# Designing a nanobody against a Gemmatimonadetes DUF4097 domain-containing protein

Target sequence: MRNTARRLAAAAAGLVCLGAAEARAQDFEWQGAVDRGDAVTIRGVNGSITASAASGSEVRVRATKEWDDDDPDSVRIEVVEDSRGVLICAVYPARRGRDPNRCGRGDDYRMSVNNNDVKVQFTVEVPAGVELEARTVNGEIEARGIAAEVEAQTVNGGIEVQSSGPVSAETVNGEIQARLGGEISDDLRFKTVNGGIRLVLPNGTDADVEIRTVNGAIDTEFPLTIRGRWGPRSASGEIGAGGPDIEVSTVNGSIALVRGS

Starting nanobody, numbered sequentially: EVQLVESGGGLVQTGGSLRLSCTASGSISRFLIMGWYRQVPGTQYELVAGIFRDGLMLYEDSVKGRFTISRDNAKNTLYLQMNSLKPEDTGMYYCAGVDLDEVTESWGQGTQVTVSS

In silico complex, binder last:
């Protein structure tokens, strides 16, 4: 199995007993209204995205930086507000002799990044009814208490999501843990290559489920047909009255489908 | 199952340029990430450049400023433009992608790049 994206972080494991720890100030904060059914979209590169339920009616996004050798001031946090909500990007320095990197949607997004060790750690507060779209590359995604659709994608990191709305989670090198709530209104996808997947479905879920792994076990608390004894394993079936498709796949990892309380 | 076929390798002098192409048998928009890897015999594969579904492009330090990854979704083709080539760029170059529909890594067979002094 070849890794498609990989960074070797420098280990700062030295036992240096220096006096005061250097305080790392909050590098970025944004707050604003986003309509129900619109989204807060976070596009990171290096670093995690952590989202939780907002205590109020506005989205709040904070970011902090961690670095070793590269200049943290070279990475900017840009905000784009449009009819789909708000998009917030970690914007790394442009390659020399090239057009500037910029945050935008579709063709307005330009991000060409040389190797850079600055990590941007996003923290997002999401009001009920506002959707979350989170992408990073080298970092984990955690979203808890979200009351709307969540899309989460990374490459080197795990994904943990709890939402009463639909969830789609994809990684390459990491585990996926998801707890769904409410009725499932759209097809859902939970996919990794190297890692396990644990999906918790509420009682009364109506869905068509398809589960597949190459090297791992399938453990299900739902009455699914399990196939395969030699090589790839799969499980499929209708839960409740059936309905939208739930697709759960990995290569190297086990898949657990668990009933919620 | 998407197959990837590289082309455009060859022999070139130091300071020269090559453009590698990687043509897919199906839609490349299904890949979460595609990239170019290189290998000097007896070593591990090294990511040279990668491109995400949403257009984020990542480059390793050894090629900074000299190589450009790009893609044409309509032609299902990934490119690597290599300028200012150096002898240390010599190696076998592979196109690869993570295909989450099939939950596989797809790899081409490679194309040789040789840079002479």
């Amino acid at each position: 199995m070849r890794n498609t994206a990989r960074r070797l972080a420098a280990a700062a494991a030295g036992l240096v007993c220096l006096g005061a720890a250097e305080a790392r100030a909050q590098d970025f904060e944004w707050q604003g209204a986003v309509d129900r059914g619109d989204a807060v979209t976070i596009r990171g590169v290096n670093g995690s995205i952590t989202a939780s339920a907002a205590s109020g009616s506005e989205v709040r996004v904070r970011a902090t930086k961690e670095w070793d050798d590269d200049d943290p001031d070279s990475v900017r946090i840009e905000v784009v507000e449009d009819s789909r909500g708000v998009l917030i990007c970690a914007v790394y320095p442009a390659r020399r002799g090239r057009d500037p990197n910029r945050c935008g949607r579709g063709d307005d997004y330009r991000m060409s990044v040389n190797n850079n060790d600055v990590k941007v750690q996003f923290t997002v507060e999401v009001p009920a009814g506002v959707e979350l779209e989170a992408r990073t590359v080298n970092g984990e995604i955690e979203a808890r208490g979200i009351a709307a659709e969540v899309e989460a994608q990374t490459v080197n990191g795990g994904i943990e999501v709890q939402s009463s709305g639909p969830v789609s989670a994809e990684t390459v090198n990491g585990e996926i843990q998801a707890r769904l709530g409410g009725e499932i209104s759209d097809d859902l996808r939970f996919k990794t290559v190297n890692g396990g997947i644990r999906l918790v479905l509420p009682n009364g879920t109506d869905a068509d489920v398809e589960i597949r792994t190459v090297n791992g076990a399938i453990d299900t608390e739902f009455p699914l047909t399990i196939r395969g004894r030699w090589g790839p394993r799969s499980a499929s079936g209708e839960i409740g009255a059936g309905g939208p498709d739930i697709e759960v796949s990995t290569v190297n990892g086990s898949i657990a489908l668990v009933r919620g309380s | 199952e998407v197959q990837l076929v590289e082309s455009g390798g060859g022999l070139v002098q130091t300071g020269g340029s090559l453009r590698l192409s990687c043509t897919a048998s199906g839609s490349i928009s299904r890949f979460l990430i595609m990239g170019w890897y290189r290998q000097v015999p007896g070593t591990q594969y090294e990511l040279v450049a990668g491109i995400f579904r949403d257009g984020l492009m990542l480059y390793e330090d050894s090629v900074k400023g000299r190589f450009t990854i790009s893609r044409d979704n309509a032609k299902n083709t990934l490119y690597l433009q290599m300028n200012s080539l150096k002898p240390e760029d010599t190696g076998m170059y592979y196109c690869a992608g993570v295909d989450l529909d099939e939950v596989t890594e797809s790899w081409g067979q490679g194309t040789q790049v040789t840079v002479s002094s």

All structures and outcomes here are computed predictions, and none has been checked by experiment.

## 1. M57->I

Binder M57, in CDR2, forms backbone hydrogen bonds with target M111 and V113 and rests against S112. How is binding affected by M57->I?

Prediction: It isn't, really. Isoleucine keeps the same contacts, probably because backbone pairing depends little on this side chain. The starting sequence remains the parent.

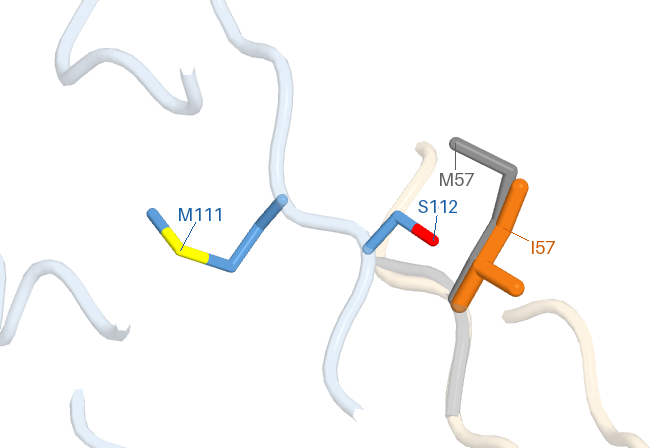
M57->I beside target M111 and S112, with old side chains gray, new ones orange and target residues blue. In every panel, a dashed line is a polar contact in that particular model; the description keeps to bonds found in a majority of the models.

## 2. D54->H

In CDR2, D54 forms salt bridges with target R43 and R135. With D54->H, would the complex be more or less stable?

Prediction: Much less stable. Histidine touches R135, but the salt bridges vanish. These arginines appear to need a negative partner, so the parent keeps D54.

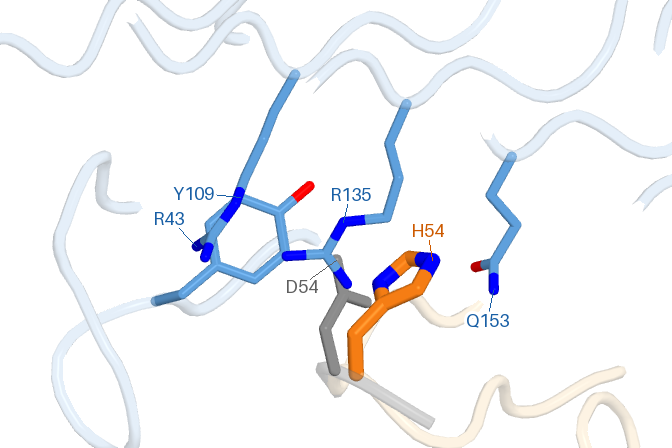
D54->H with target R43, Y109, R135 and Q153.

## 3. L32->F

CDR1's L32 only grazes target Q153, T154 and V172. What does L32->F mean for target engagement?

Prediction: Probably stronger engagement. Phenylalanine lies against target Q153, V155 and V172, its larger ring apparently filling space that leucine left open. This design becomes the parent.

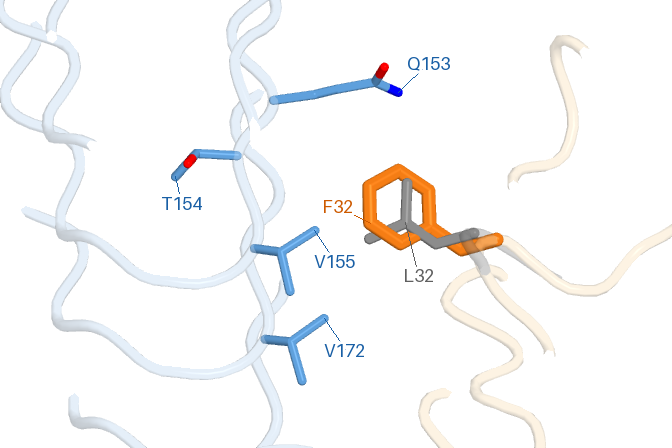
L32->F among target Q153, T154, V155 and V172.

## 4. F52->L, Y59->N and L100->M

In CDR2, F52 contacts target V137 and V155, while Y59 hydrogen-bonds to R95 and pairs with the V113 and N115 backbone. CDR3's L100 touches target E170 and bonds to K191 through its backbone. Would you expect F52->L, Y59->N and L100->M to help?

Prediction: Yes, they should. L52 meets target R135. N59 hydrogen-bonds to S112 and N114 and retains the V113 pairing, while M100 reaches along E170, T171 and V172. A short polar residue may suit the strand edge, and flexible methionine may fit its surface better, but no replacement can be credited alone. All three enter the parent.

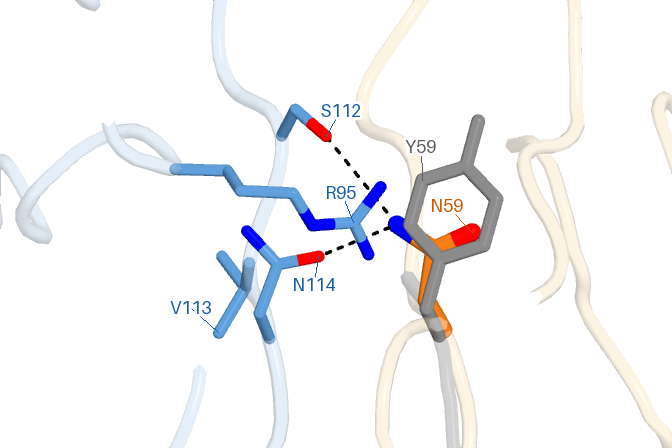
Y59->N near target R95, S112, V113 and N114.

## 5. F32->L and M57->I

Binder F32 now contacts target Q153, E170 and V172, and M57 still pairs with the M111–V113 strand. How is binding affected by F32->L with M57->I?

Prediction: Positively. L32 sits against target Q153 and T171, I57 preserves the pairing, and binder R53 gains a salt bridge to target E170. Removing the ring may give R53 room. Since phenylalanine helped earlier and M57->I alone was neutral, the effect probably depends on the surrounding residues. Both replacements are carried forward.

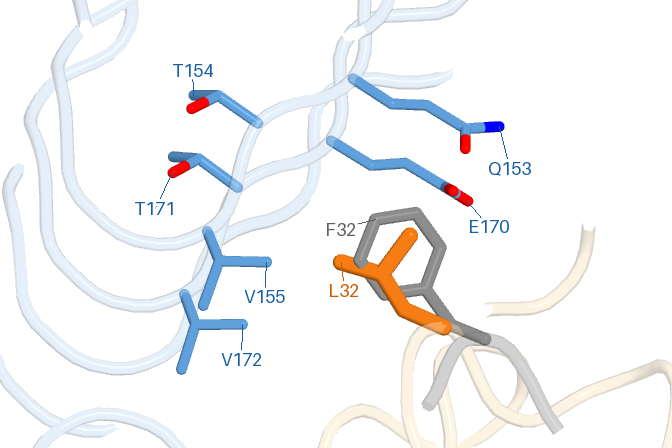
F32->L near target Q153, V155, E170, T171 and V172.

## 6. L32->V, L52->I and N59->R

Binder L32 touches target Q153 and T171, L52 touches R135, and N59 hydrogen-bonds to S112 and V113. Would L32->V, L52->I and N59->R make the complex more or less stable?

Prediction: Far less stable. No reliable binding arrangement emerges, so contacts cannot identify the cause. Arginine might be unwelcome near target R98, or the beta-branched residues might fit poorly. The parent stands.

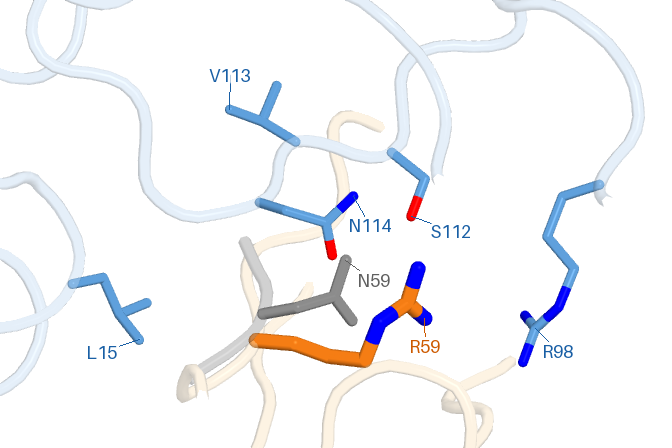
N59->R, overlaid on the parent's pose, near target R98, S112, V113 and N114.

## 7. E105->K

CDR3's E105 only brushes target R6. What consequence would E105->K have for engagement?

Prediction: Probably no change. Lysine just skims target V193, suggesting that this position is too peripheral for a charge reversal to matter. The parent keeps E105.

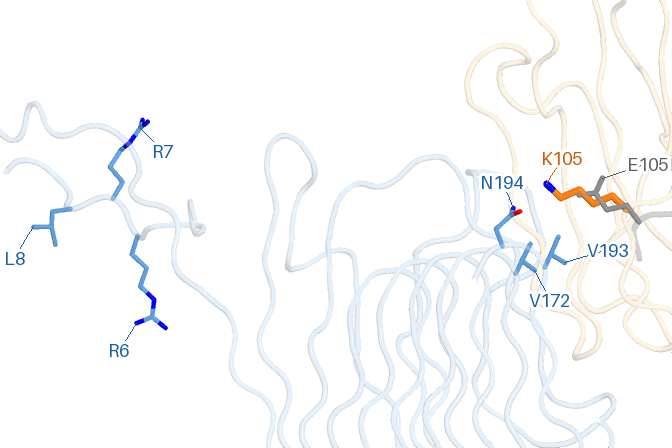
E105->K near target R6, R7, L8 and V193.

## 8. L52->F and R53->K

In CDR2, L52 leans on target R135 and R53 forms a salt bridge with E170. Should L52->F and R53->K help the binder engage?

Prediction: No, they should hinder it. F52 returns to target V137 and V155, but K53 finds no lasting partner. Lysine keeps the charge yet may lack arginine's reach, though either replacement could be responsible. Neither is kept.

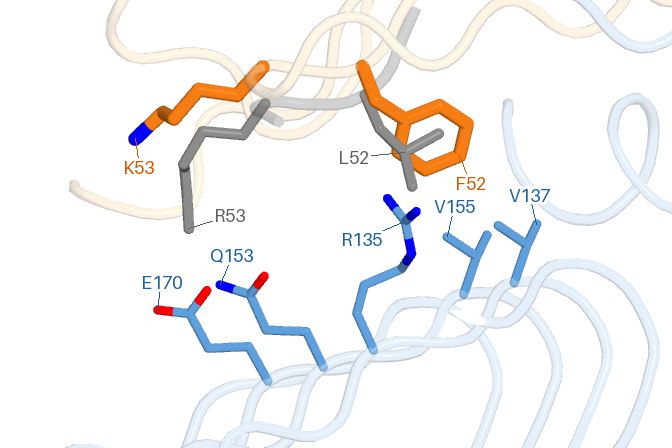
L52->F and R53->K with target R135, V137, V155 and E170.

## 9. L56->V

CDR2's L56 nestles against target V45, M111 and R135. How does L56->V affect binding?

Prediction: Negatively. Valine loses those contacts and touches target Y109 instead. It is probably too short for this largely hydrophobic patch, and the parent retains L56.

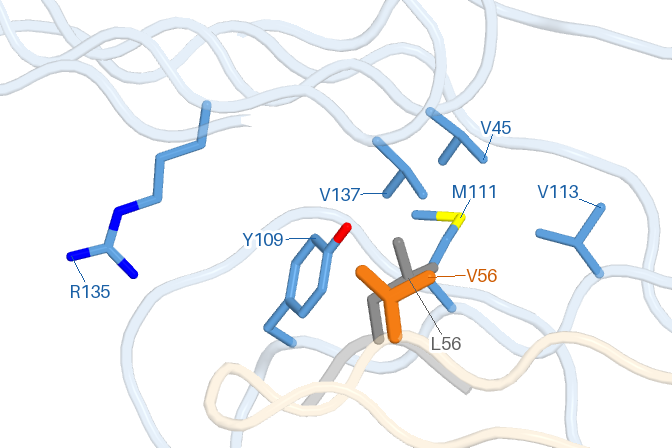
L56->V among target V45, Y109, M111 and R135.

## 10. R53->K and M100->L

Binder R53 pairs with target E170, while M100 contacts E170 and K191. With R53->K and M100->L, is the complex more or less stable?

Prediction: Less stable. L100 keeps methionine's contacts, including the backbone bond to K191, whereas K53 again has no steady partner. This points to the lost salt bridge without isolating it. The parent is unchanged.

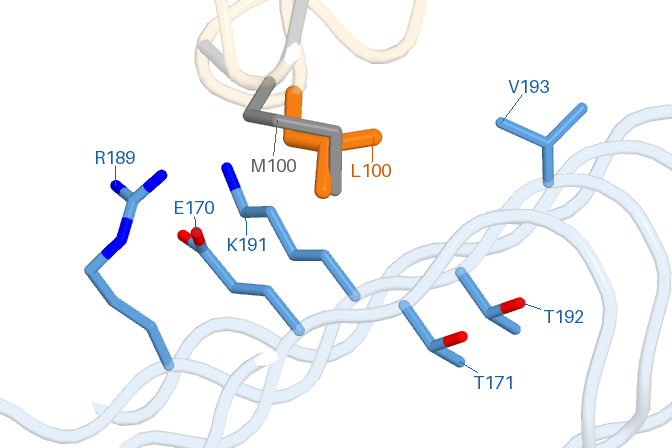
M100->L near target E170, T171, R189 and K191.

## 11. G55->Y and D101->Y

CDR2's G55 lightly touches target Y109 and M111, and CDR3's D101 now only grazes K191 and R212. What follows for engagement from G55->Y and D101->Y?

Prediction: Probably much weaker engagement. The binder has no dependable modelled position. Tyrosine might crowd the target or strain a turn that needs glycine, but the cause is unresolved. Both replacements are dropped.

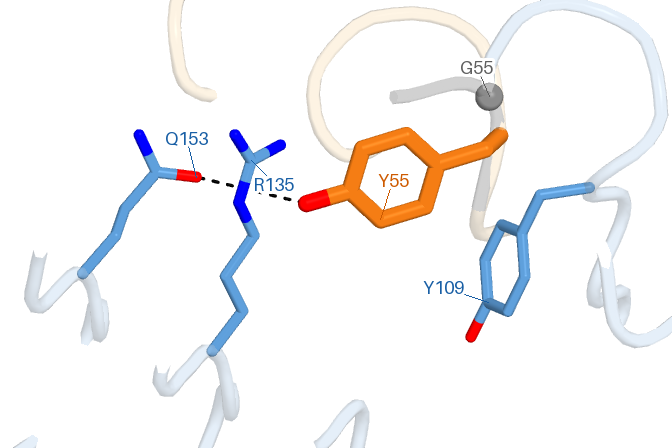
G55->Y near target Y109, R135 and Q153.

## 12. L32->G, L58->Q and G97->S

Binder L32 contacts target Q153 and T171. Along a target helix, CDR2's L58 meets L15 and CDR3's G97 brushes L8. Would you expect L32->G, L58->Q and G97->S to help?

Prediction: No, they should greatly hinder engagement. The complex has no trustworthy arrangement. Losing both leucines' hydrophobic surface is a plausible reason, though serine could contribute. The parent stays.

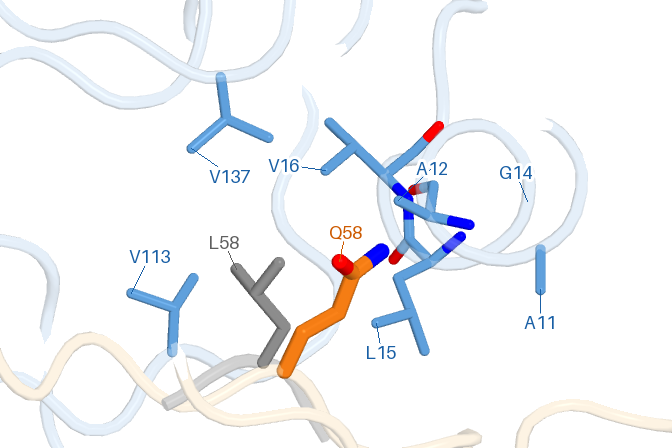
L58->Q, overlaid on the parent's pose, near target A11, L15, V113 and V137.

## 13. D101->H

Binder D101 makes only glancing contact with target K191 and R212. How is binding affected by D101->H?

Prediction: Hardly at all. Histidine also just grazes K191, so the negative charge seems dispensable in this parent, unlike that of D54 in design 2. D101 is retained.

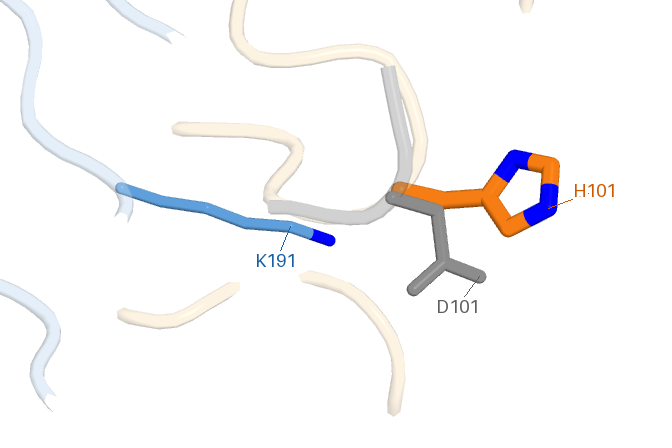
D101->H beside target K191.

## 14. R53->K and V103->H

Binder R53 pairs with target E170, and CDR3's V103 sits against K191, S249 and T250. Would R53->K and V103->H leave the complex more or less stable?

Prediction: Much less stable. K53 scarcely reaches E170, and H103 gains a hydrogen bond to S249 but loses T250. The drop exceeds those of the other K53 designs, hinting that histidine fits poorly where compact valine sat. Neither replacement is adopted.

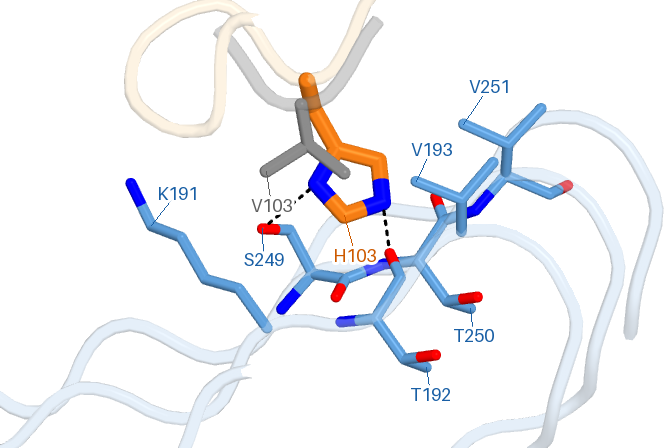
V103->H among target K191, S249 and T250.

## 15. L52->I, G97->K and E105->D

Binder L52 contacts target R135, while G97 and E105 skim L8 and R6, respectively. What would L52->I, G97->K and E105->D do to engagement?

Prediction: Probably weaken it greatly. No convincing complex forms in the model. Lysine may crowd the target helix, and I52 also appeared in design 6, but neither is tested alone. The parent is kept.

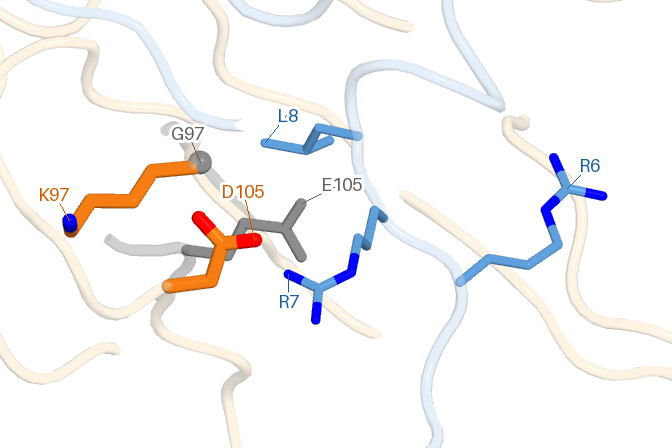
G97->K and E105->D, overlaid on the parent's pose, near target R6, R7 and L8.

## What the predictions favor

Design 5 is the best overall, with a confidently modelled interface and far better predicted binding than the start. It carries F52->L, M57->I, Y59->N and L100->M, with leucine restored at 32.

Its sequence: EVQLVESGGGLVQTGGSLRLSCTASGSISRFLIMGWYRQVPGTQYELVAGILRDGLILNEDSVKGRFTISRDNAKNTLYLQMNSLKPEDTGMYYCAGVDMDEVTESWGQGTQVTVSS

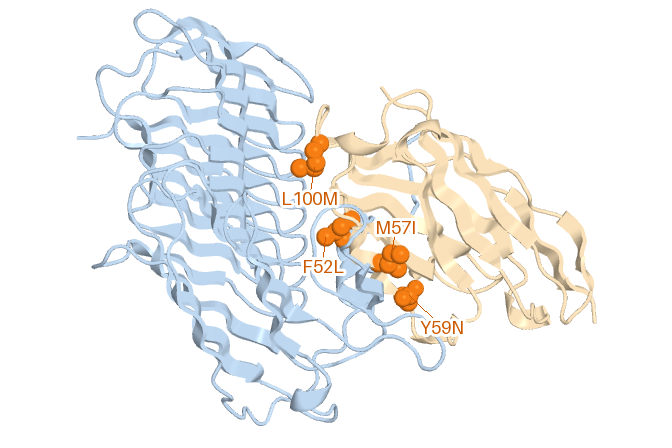
The whole final complex, with the target pale blue, the binder pale orange and side chains that differ from the start as orange spheres.

The predictions favor a CDR2 whose backbone pairs with the target's M111–V113 strand at binder positions 57 and 59. Around it, single replacements support an acidic residue at 54 for target R43 and R135, and leucine's reach at 56 for V45 and M111.

Combined replacements suggest, less firmly, arginine at binder 53 for target E170, asparagine at 59, and hydrophobic side chains at 32, 52, 58, 100 and 103. The preferred size at 32 depends on context, while 101 and 105 each tolerate a change of charge.

The predictions argue against removing D54's charge or shortening L56. Lysine at 53, isoleucine at 52, histidine at 103 and larger residues at G55 or G97 also warrant caution, though each appears only alongside other replacements.